# Fitting a minibinder to a phosphohistidine phosphatase

A surface that mixes nonpolar side chains with charged ones poses a chemical problem: a binder must cover the oily parts without cutting charges off from water or a partner. This site on phosphohistidine phosphatase from Mobiluncus porci is such a surface, with leucine, proline and alanine lying among glutamates and arginines, mostly on helices. An 87-residue minibinder meets it with strands and loops.

Target sequence, possibly one domain of the protein: MNNTHTLVLLRHSKAGHAATDFERPLTEHGRETARLQGSVMARTVGKIDLALVSAATRTRQTTEYLHYGGLEIEAFQYERSLYANNNASATLDLIREVDEEADTLLVVMHEPAVSELALRLCEPEDGAQILTRGLSTATFAWGTLDVPWKELHTWKLGGLVPPSM

Starting binder: MEDEPFVYPLSQDDKSKPPEEAKNLEHLREVIKSLIKAEEVTVEKSEVEGILDVFATIDGEPREFVLLYVFYGGKFIARLFDLEKNR

Every structure and binding effect here is computed, and none is measured. Each variant is made from and compared with the reference, meaning the best design so far.

## 1. Position 77

Could valine in place of Ile77 cost the binder some of its grip? No, the predicted grip stays as before. Either side chain reaches from this strand to target Ala128, so isoleucine's extra carbon appears dispensable. The starting design remains the reference.

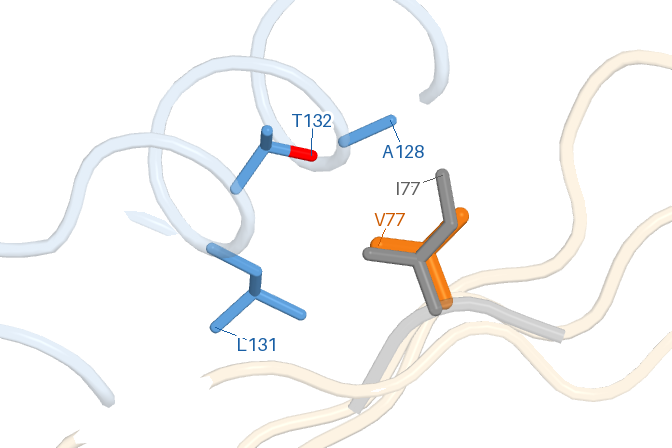
Valine (new, orange) in place of Ile77 (old, gray), with target Ala128, Leu131 and Thr132 (blue). Only one of the repeated predictions is pictured each time, with dashes for its possible hydrogen bonds; the text counts only contacts that most of the models share.

## 2. Position 83

Is binding enhanced by methionine in place of Leu83? No, predicted binding is essentially unaltered. Both loop residues rest against target Pro112, whose nonpolar ring seems to accept a branched or a flexible partner. Leucine stays.

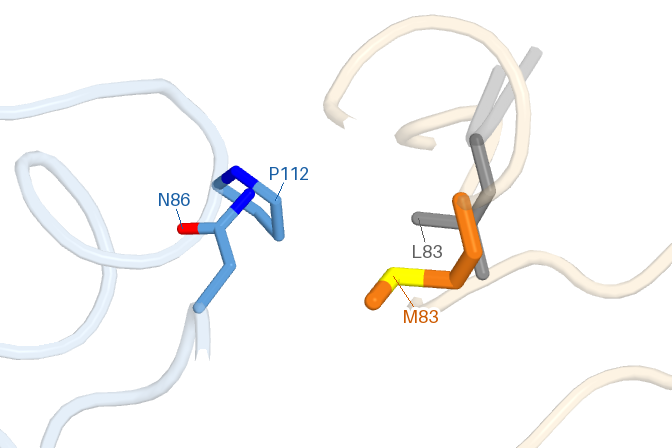
Methionine in place of Leu83, with target Asn86 and Pro112.

## 3. Positions 68 and 79

How would binding shift with arginine in place of Leu68 and glutamine in place of Arg79? It would likely weaken greatly, and the variant cannot be placed reliably on the target.

In the reference strands, Leu68 lies against target Ser115 and Glu116, while Arg79 hydrogen-bonds to the backbone of target Leu131, Thr132 and Arg133. The shorter, neutral glutamine may fail to reach that backbone, and a long, charged arginine may fit poorly at 68. Their effects cannot be separated, and neither is kept.

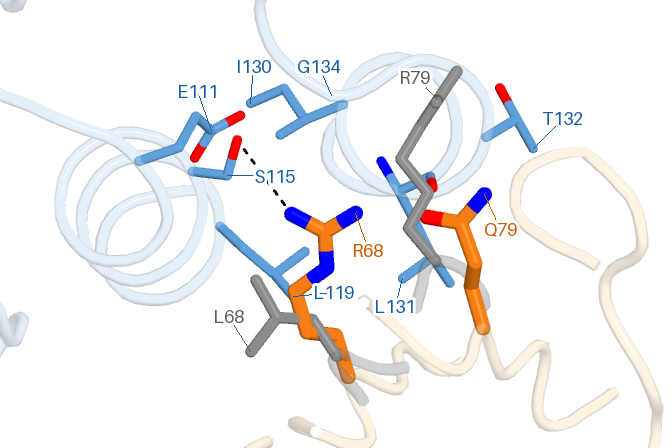
Arginine in place of Leu68 and glutamine in place of Arg79, with target residues including Ser115, Leu131 and Thr132.

## 4. Positions 64 and 86

Could lysine in place of Glu64, with phenylalanine in place of Asn86, loosen the binder's grip? No, the modelled grip is about the same.

Strand position 64 has no lasting target contact with either charge. Loop position 86 trades a hydrogen bond to target Arg24 for contact with target Glu111, and binder Arg87 loses its backbone hydrogen bond to target His12. Gains and losses may balance. The reference stands.

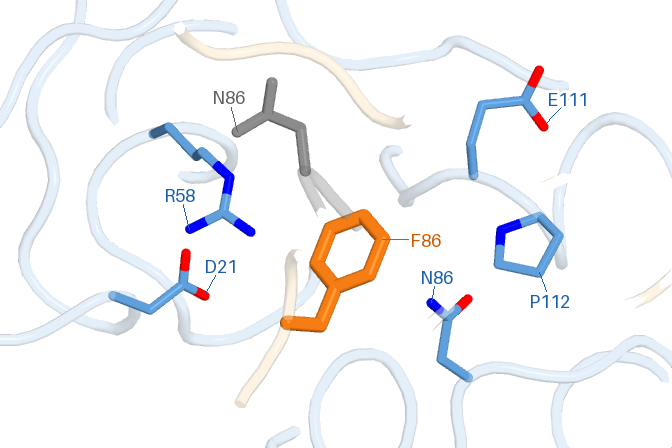
Phenylalanine in place of Asn86, with the old binder overlaid on the new pose and target Asp21, Arg58 and Glu111 shown.

## 5. Position 5

Does glutamate in place of Pro5 enhance binding? No, computed binding hardly changes. Proline in this loop touches target Thr132, whereas glutamate forms a salt bridge with target Arg11 but also approaches target Glu111. Repulsion between the acids may cancel the attraction. Proline is retained.

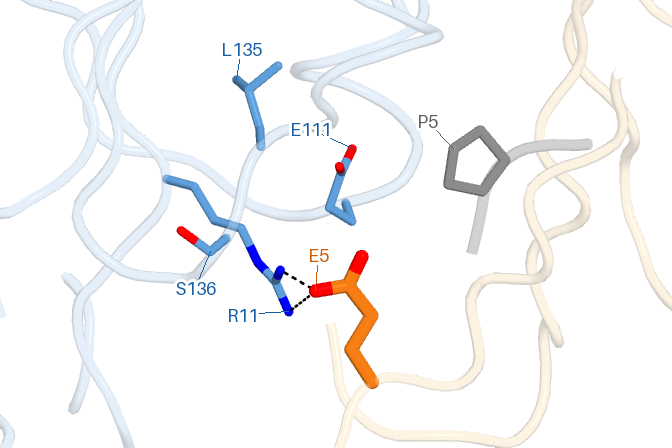
Glutamate in place of Pro5, with the old binder overlaid on the new pose and target Arg11 and Glu111 shown.

## 6. Positions 70 and 77

How would binding respond to isoleucine in place of Val70 and proline in place of Ile77? It is predicted to weaken sharply.

Val70 nestles among target Pro124, Ala128 and Leu131, but isoleucine keeps only Ala128 as the binder shifts. Position 77 leaves target Ala128 and merely grazes Leu131 and Thr132. Proline lacks the backbone hydrogen used in strand pairing and may distort the sheet, though added bulk at 70 could also matter. Both are dropped.

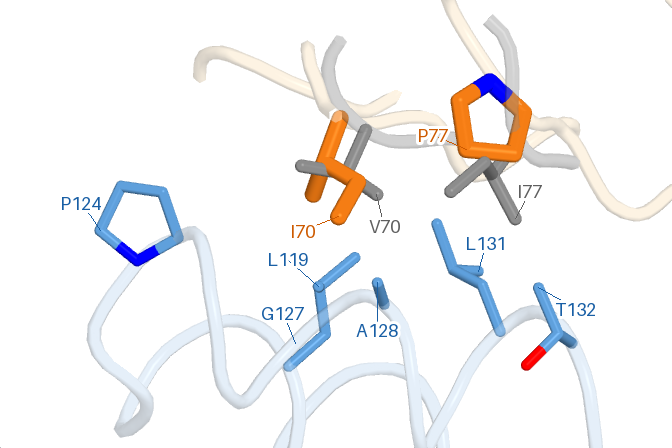
Isoleucine in place of Val70 and proline in place of Ile77, with target residues including Pro124, Ala128 and Leu131.

## 7. Position 9

Could tyrosine in place of Pro9 cost the binder some grip? No, the predicted grip tightens greatly.

Proline at this strand position makes no consistent target contact, while tyrosine lies against target Thr132. Its broad ring plausibly covers surface that proline cannot reach, and removing proline may also suit the strand. This variant becomes the reference.

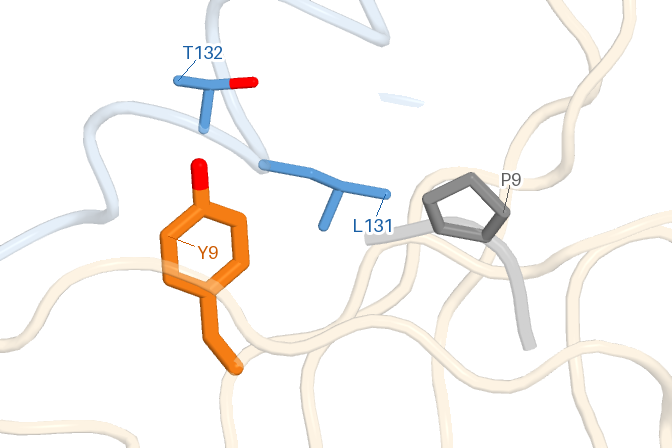
Tyrosine in place of Pro9, with the old binder overlaid on the new pose and target Leu131 and Thr132 shown.

## 8. Position 68

Is binding enhanced by isoleucine in place of Leu68? No, predicted binding is diminished. Isoleucine keeps leucine's contacts with target Ser115 and Glu116 and adds Pro112, so the contacts alone do not explain the decline. Branching closer to the backbone may give a poorer fit. Leucine stays.

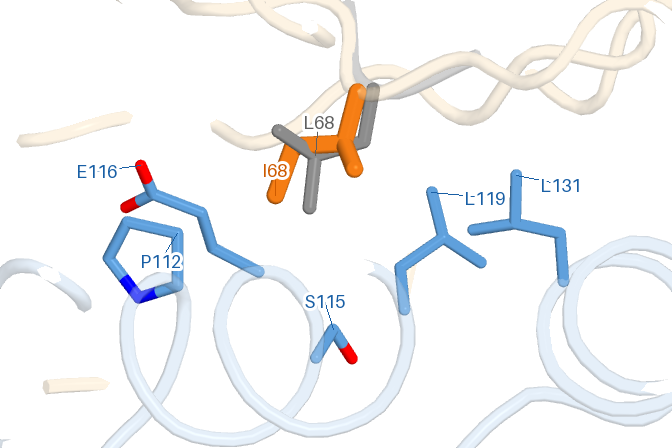
Isoleucine in place of Leu68, with target residues including Pro112, Ser115 and Glu116.

## 9. Positions 68 and 86

How would binding shift if the binder took on isoleucine in place of Leu68 and methionine in place of Asn86? It would be expected to weaken.

Here position 68 keeps target Glu116 but exchanges Ser115 for Leu131. Binder Asn86 only brushes target Glu111, whereas methionine meets target Asp21, Tyr83 and Asn86, and its backbone hydrogen-bonds to target Arg24 and Arg58. Binder Tyr9, however, loses target Thr132. A better-connected loop apparently does not make up for changes elsewhere, and neither substitution is kept.

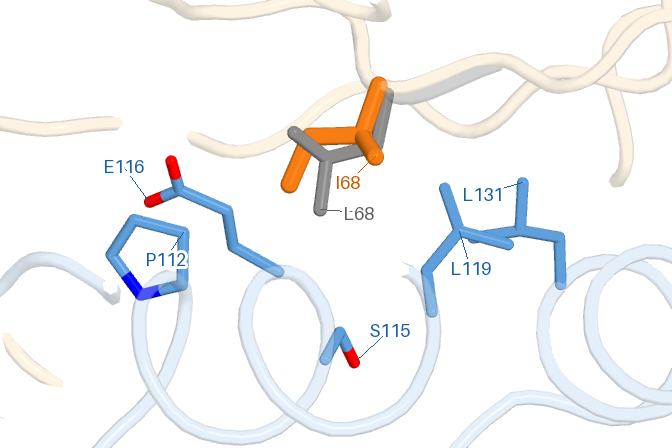
Isoleucine in place of Leu68, with target residues including Ser115, Glu116 and Leu131.

## 10. Position 57

Could isoleucine in place of Thr57 weaken the binder's hold? No, the computed hold stays about the same. Neither residue engages the target steadily from this strand, which probably explains why the loss of a hydroxyl goes unnoticed. Threonine remains.

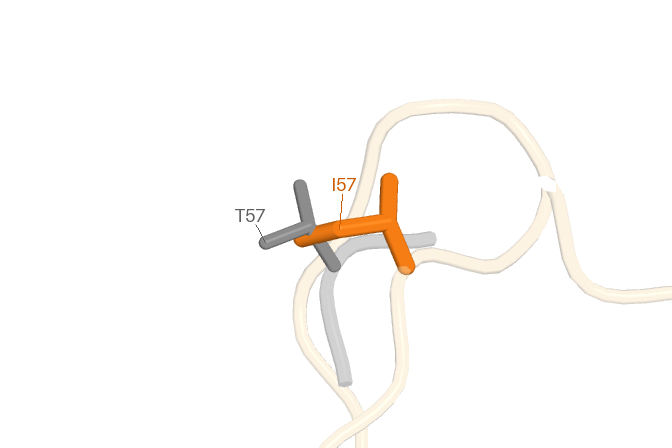
Isoleucine in place of Thr57, with no target residue near enough to draw.

## 11. Position 78

Does tyrosine in place of Ala78 enhance binding? No, predicted binding is greatly diminished, and no dependable bound arrangement emerges. The small alanine on this strand only skims target Leu131. A large ring might crowd the interface or disturb the binder's own fold, but the cause is uncertain. Alanine stays.

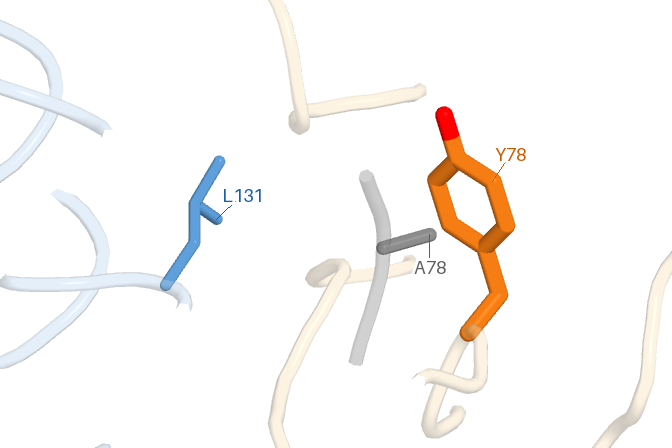
Tyrosine in place of Ala78, with target Leu131.

## 12. Position 86

How would binding shift with histidine in place of Asn86? By prediction, it would probably not shift. The ring turns a glancing contact with target Glu111 into a fuller one, yet more contact with this acid seems to bring little. The reference keeps asparagine.

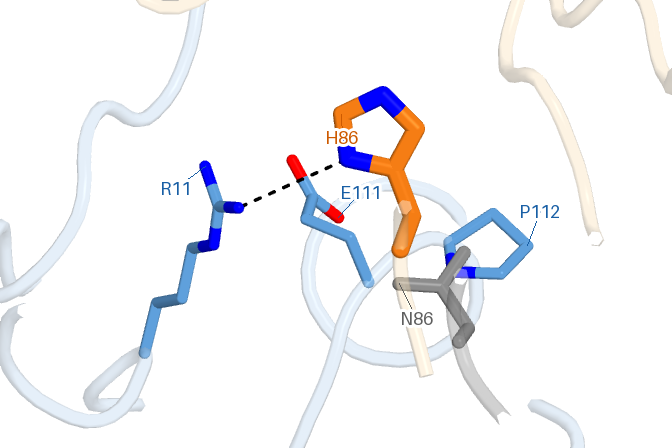
Histidine in place of Asn86, with target Arg11, Glu111 and Pro112.

## 13. Positions 68 and 69

Could alanine in place of Leu68, with phenylalanine in place of Tyr69, cost the binder some grip? Yes, the modelled grip loosens greatly.

Alanine gives up target Ser115 and Glu116 and only grazes Leu119 and Leu131. Its strand neighbor at 69 brushes those same target leucines with or without the hydroxyl. Lost packing at 68 is the likelier cause, although neither substitution is tested alone. Both are discarded.

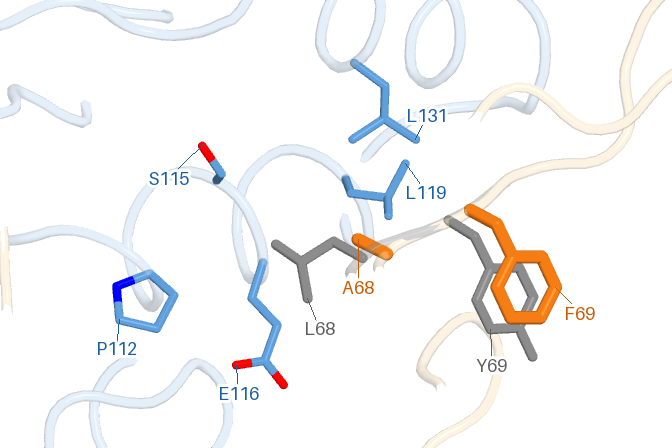
Alanine in place of Leu68 and phenylalanine in place of Tyr69, with target residues including Ser115, Glu116, Leu119 and Leu131.

## 14. Positions 48 and 86

Is binding enhanced by isoleucine in place of Val48 and aspartate in place of Asn86? Yes, predicted binding is enhanced.

Both loop positions touch the target only lightly. Position 48 moves from target Glu116 and Arg120 to Ser89 and Glu116. Aspartate stays near target Glu111 and also approaches Arg11, which may attract its charge, while binder Arg87 settles against target Tyr83. The benefit may therefore be indirect, and neither substitution can claim it alone. Both enter the new reference, alongside Tyr9.

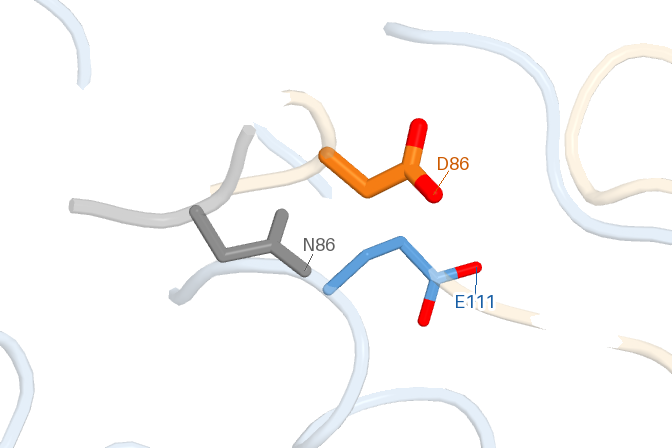
Aspartate in place of Asn86, with the old binder overlaid on the new pose and target Glu111 shown.

## 15. Positions 9 and 72

How would binding change with phenylalanine in place of Tyr9 and lysine in place of Tyr72? It is predicted to weaken severely.

Phenylalanine does not maintain the contact with target Thr132. On its strand, Tyr72 spans target Pro124, Glu125 and Ala128, of which lysine keeps only Ala128. Binder Val70 also loses target Pro124, and binder Arg87 lets go of target Tyr83. Either substitution could contribute, and both tyrosines stay.

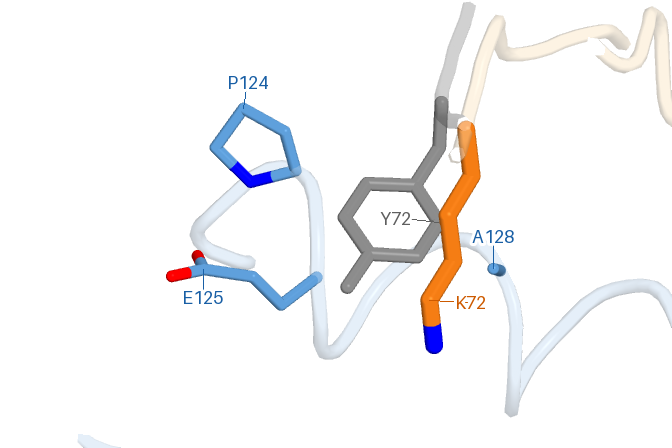
Lysine in place of Tyr72, with target Pro124, Glu125 and Ala128.

## 16. Position 86

Could phenylalanine in place of Asp86 cost the binder some grip? Yes, the predicted grip loosens.

Where aspartate skims target Arg11 and Glu111, the ring skims target Asp21, Arg58, Asn86 and Glu111. Binder Arg87 loses both its packing and its hydrogen bond with target Tyr83. Since phenylalanine is tolerated in variant 4, the decline may reflect losing a loop arrangement that aspartate supports. Aspartate is retained.

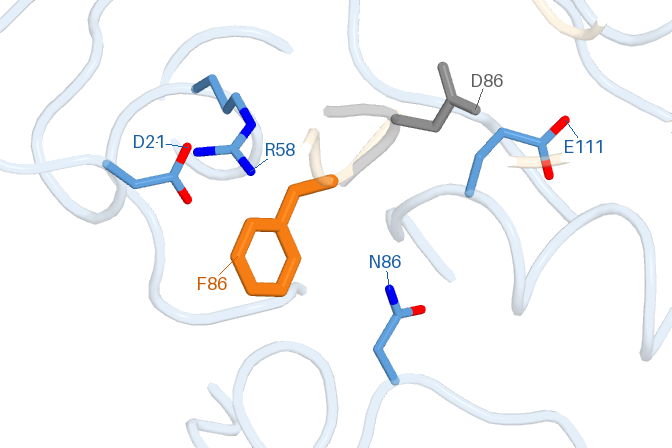
Phenylalanine in place of Asp86, with target Asp21, Arg58, Asn86 and Glu111.

## 17. Position 72

Is binding enhanced by lysine in place of Tyr72 on its own? No, computed binding is greatly diminished.

Lysine again keeps target Ala128 but loses Pro124 and Glu125, despite the latter's opposite charge. Binder Val70 and Tyr9 lose target Pro124 and Thr132, respectively. This substitution is thus enough for a large predicted loss, suggesting that the flat ring helps seat other residues too. The reference is unchanged.

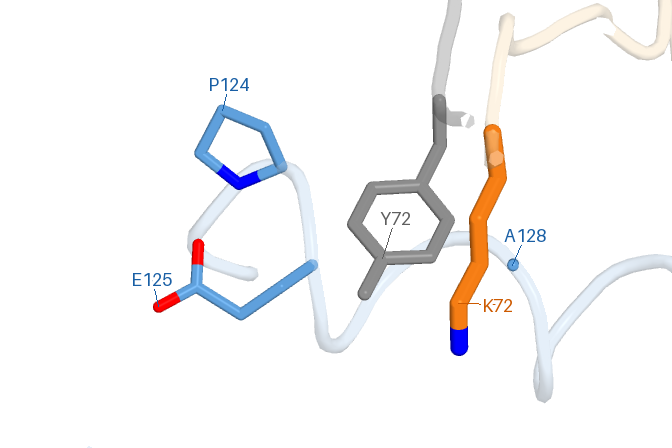
Lysine in place of Tyr72, with target Pro124, Glu125 and Ala128.

## 18. Positions 51 and 81

How would binding shift with glutamate in place of Ile51 and histidine in place of Phe81? It would be expected to weaken greatly.

Strand position 51 still lies against target Glu116, but now brings a like charge. Histidine, on another strand, hydrogen-bonds to target Glu111 yet gives up phenylalanine's contact with Pro112. Elsewhere, binder Asp86 gains a backbone hydrogen bond to target Arg11, binder Arg87 nears the similarly charged target Arg58, and binder Val70 loses target Leu119. Repulsion and lost nonpolar contact plausibly outweigh the new bonds. Neither substitution is isolated, and neither is kept.

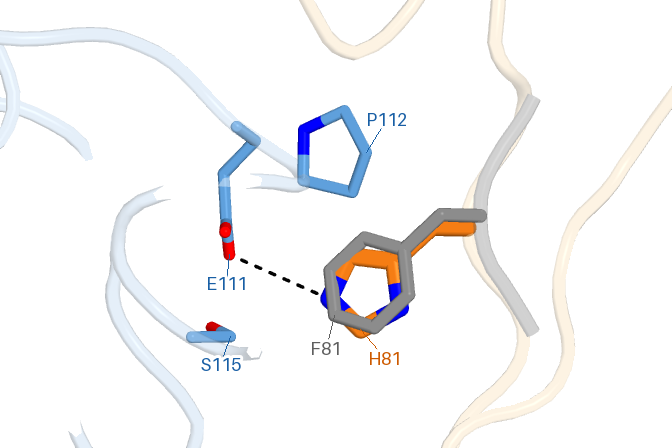
Histidine in place of Phe81, with target Glu111, Pro112 and Ser115.

## What this target wants from a binder

The best design is variant 14, with tyrosine in place of Pro9, isoleucine in place of Val48 and aspartate in place of Asn86. It is predicted to bind far better than the starting binder, through a confidently modelled interface.

Final binder: MEDEPFVYYLSQDDKSKPPEEAKNLEHLREVIKSLIKAEEVTVEKSEIEGILDVFATIDGEPREFVLLYVFYGGKFIARLFDLEKDR

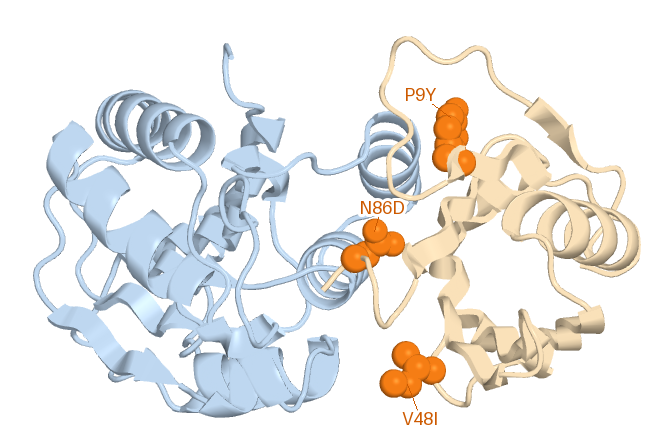
The final complex, with the target pale blue, the binder pale orange and side chains that differ from the start as orange spheres.

The predictions favor a sheet that lays nonpolar and aromatic side chains across the target's helices. Single substitutions give the clearest support to tyrosine at 9 against target Thr132, tyrosine at 72 over target Pro124, Glu125 and Ala128, and leucine at 68 against target Ser115 and Glu116.

Paired substitutions suggest, less firmly, keeping a compact valine at 70, nonpolar residues at 51 and 81, and arginine at 79 to bond with the target backbone. In the loops, the predictions favor Ile48 together with Asp86, with binder Arg87 resting on target Tyr83. Positions 77 and 83 tolerate the conservative nonpolar substitutions tried.

The predictions argue against a bulky ring at 78, lysine at 72 and isoleucine at 68, and probably against shrinking 68, putting proline at 77 or setting an acid beside target Glu116. Added contacts and hydrogen bonds bring no assured gain in predicted binding, especially when they come with a nearby like charge or the loss of existing packing.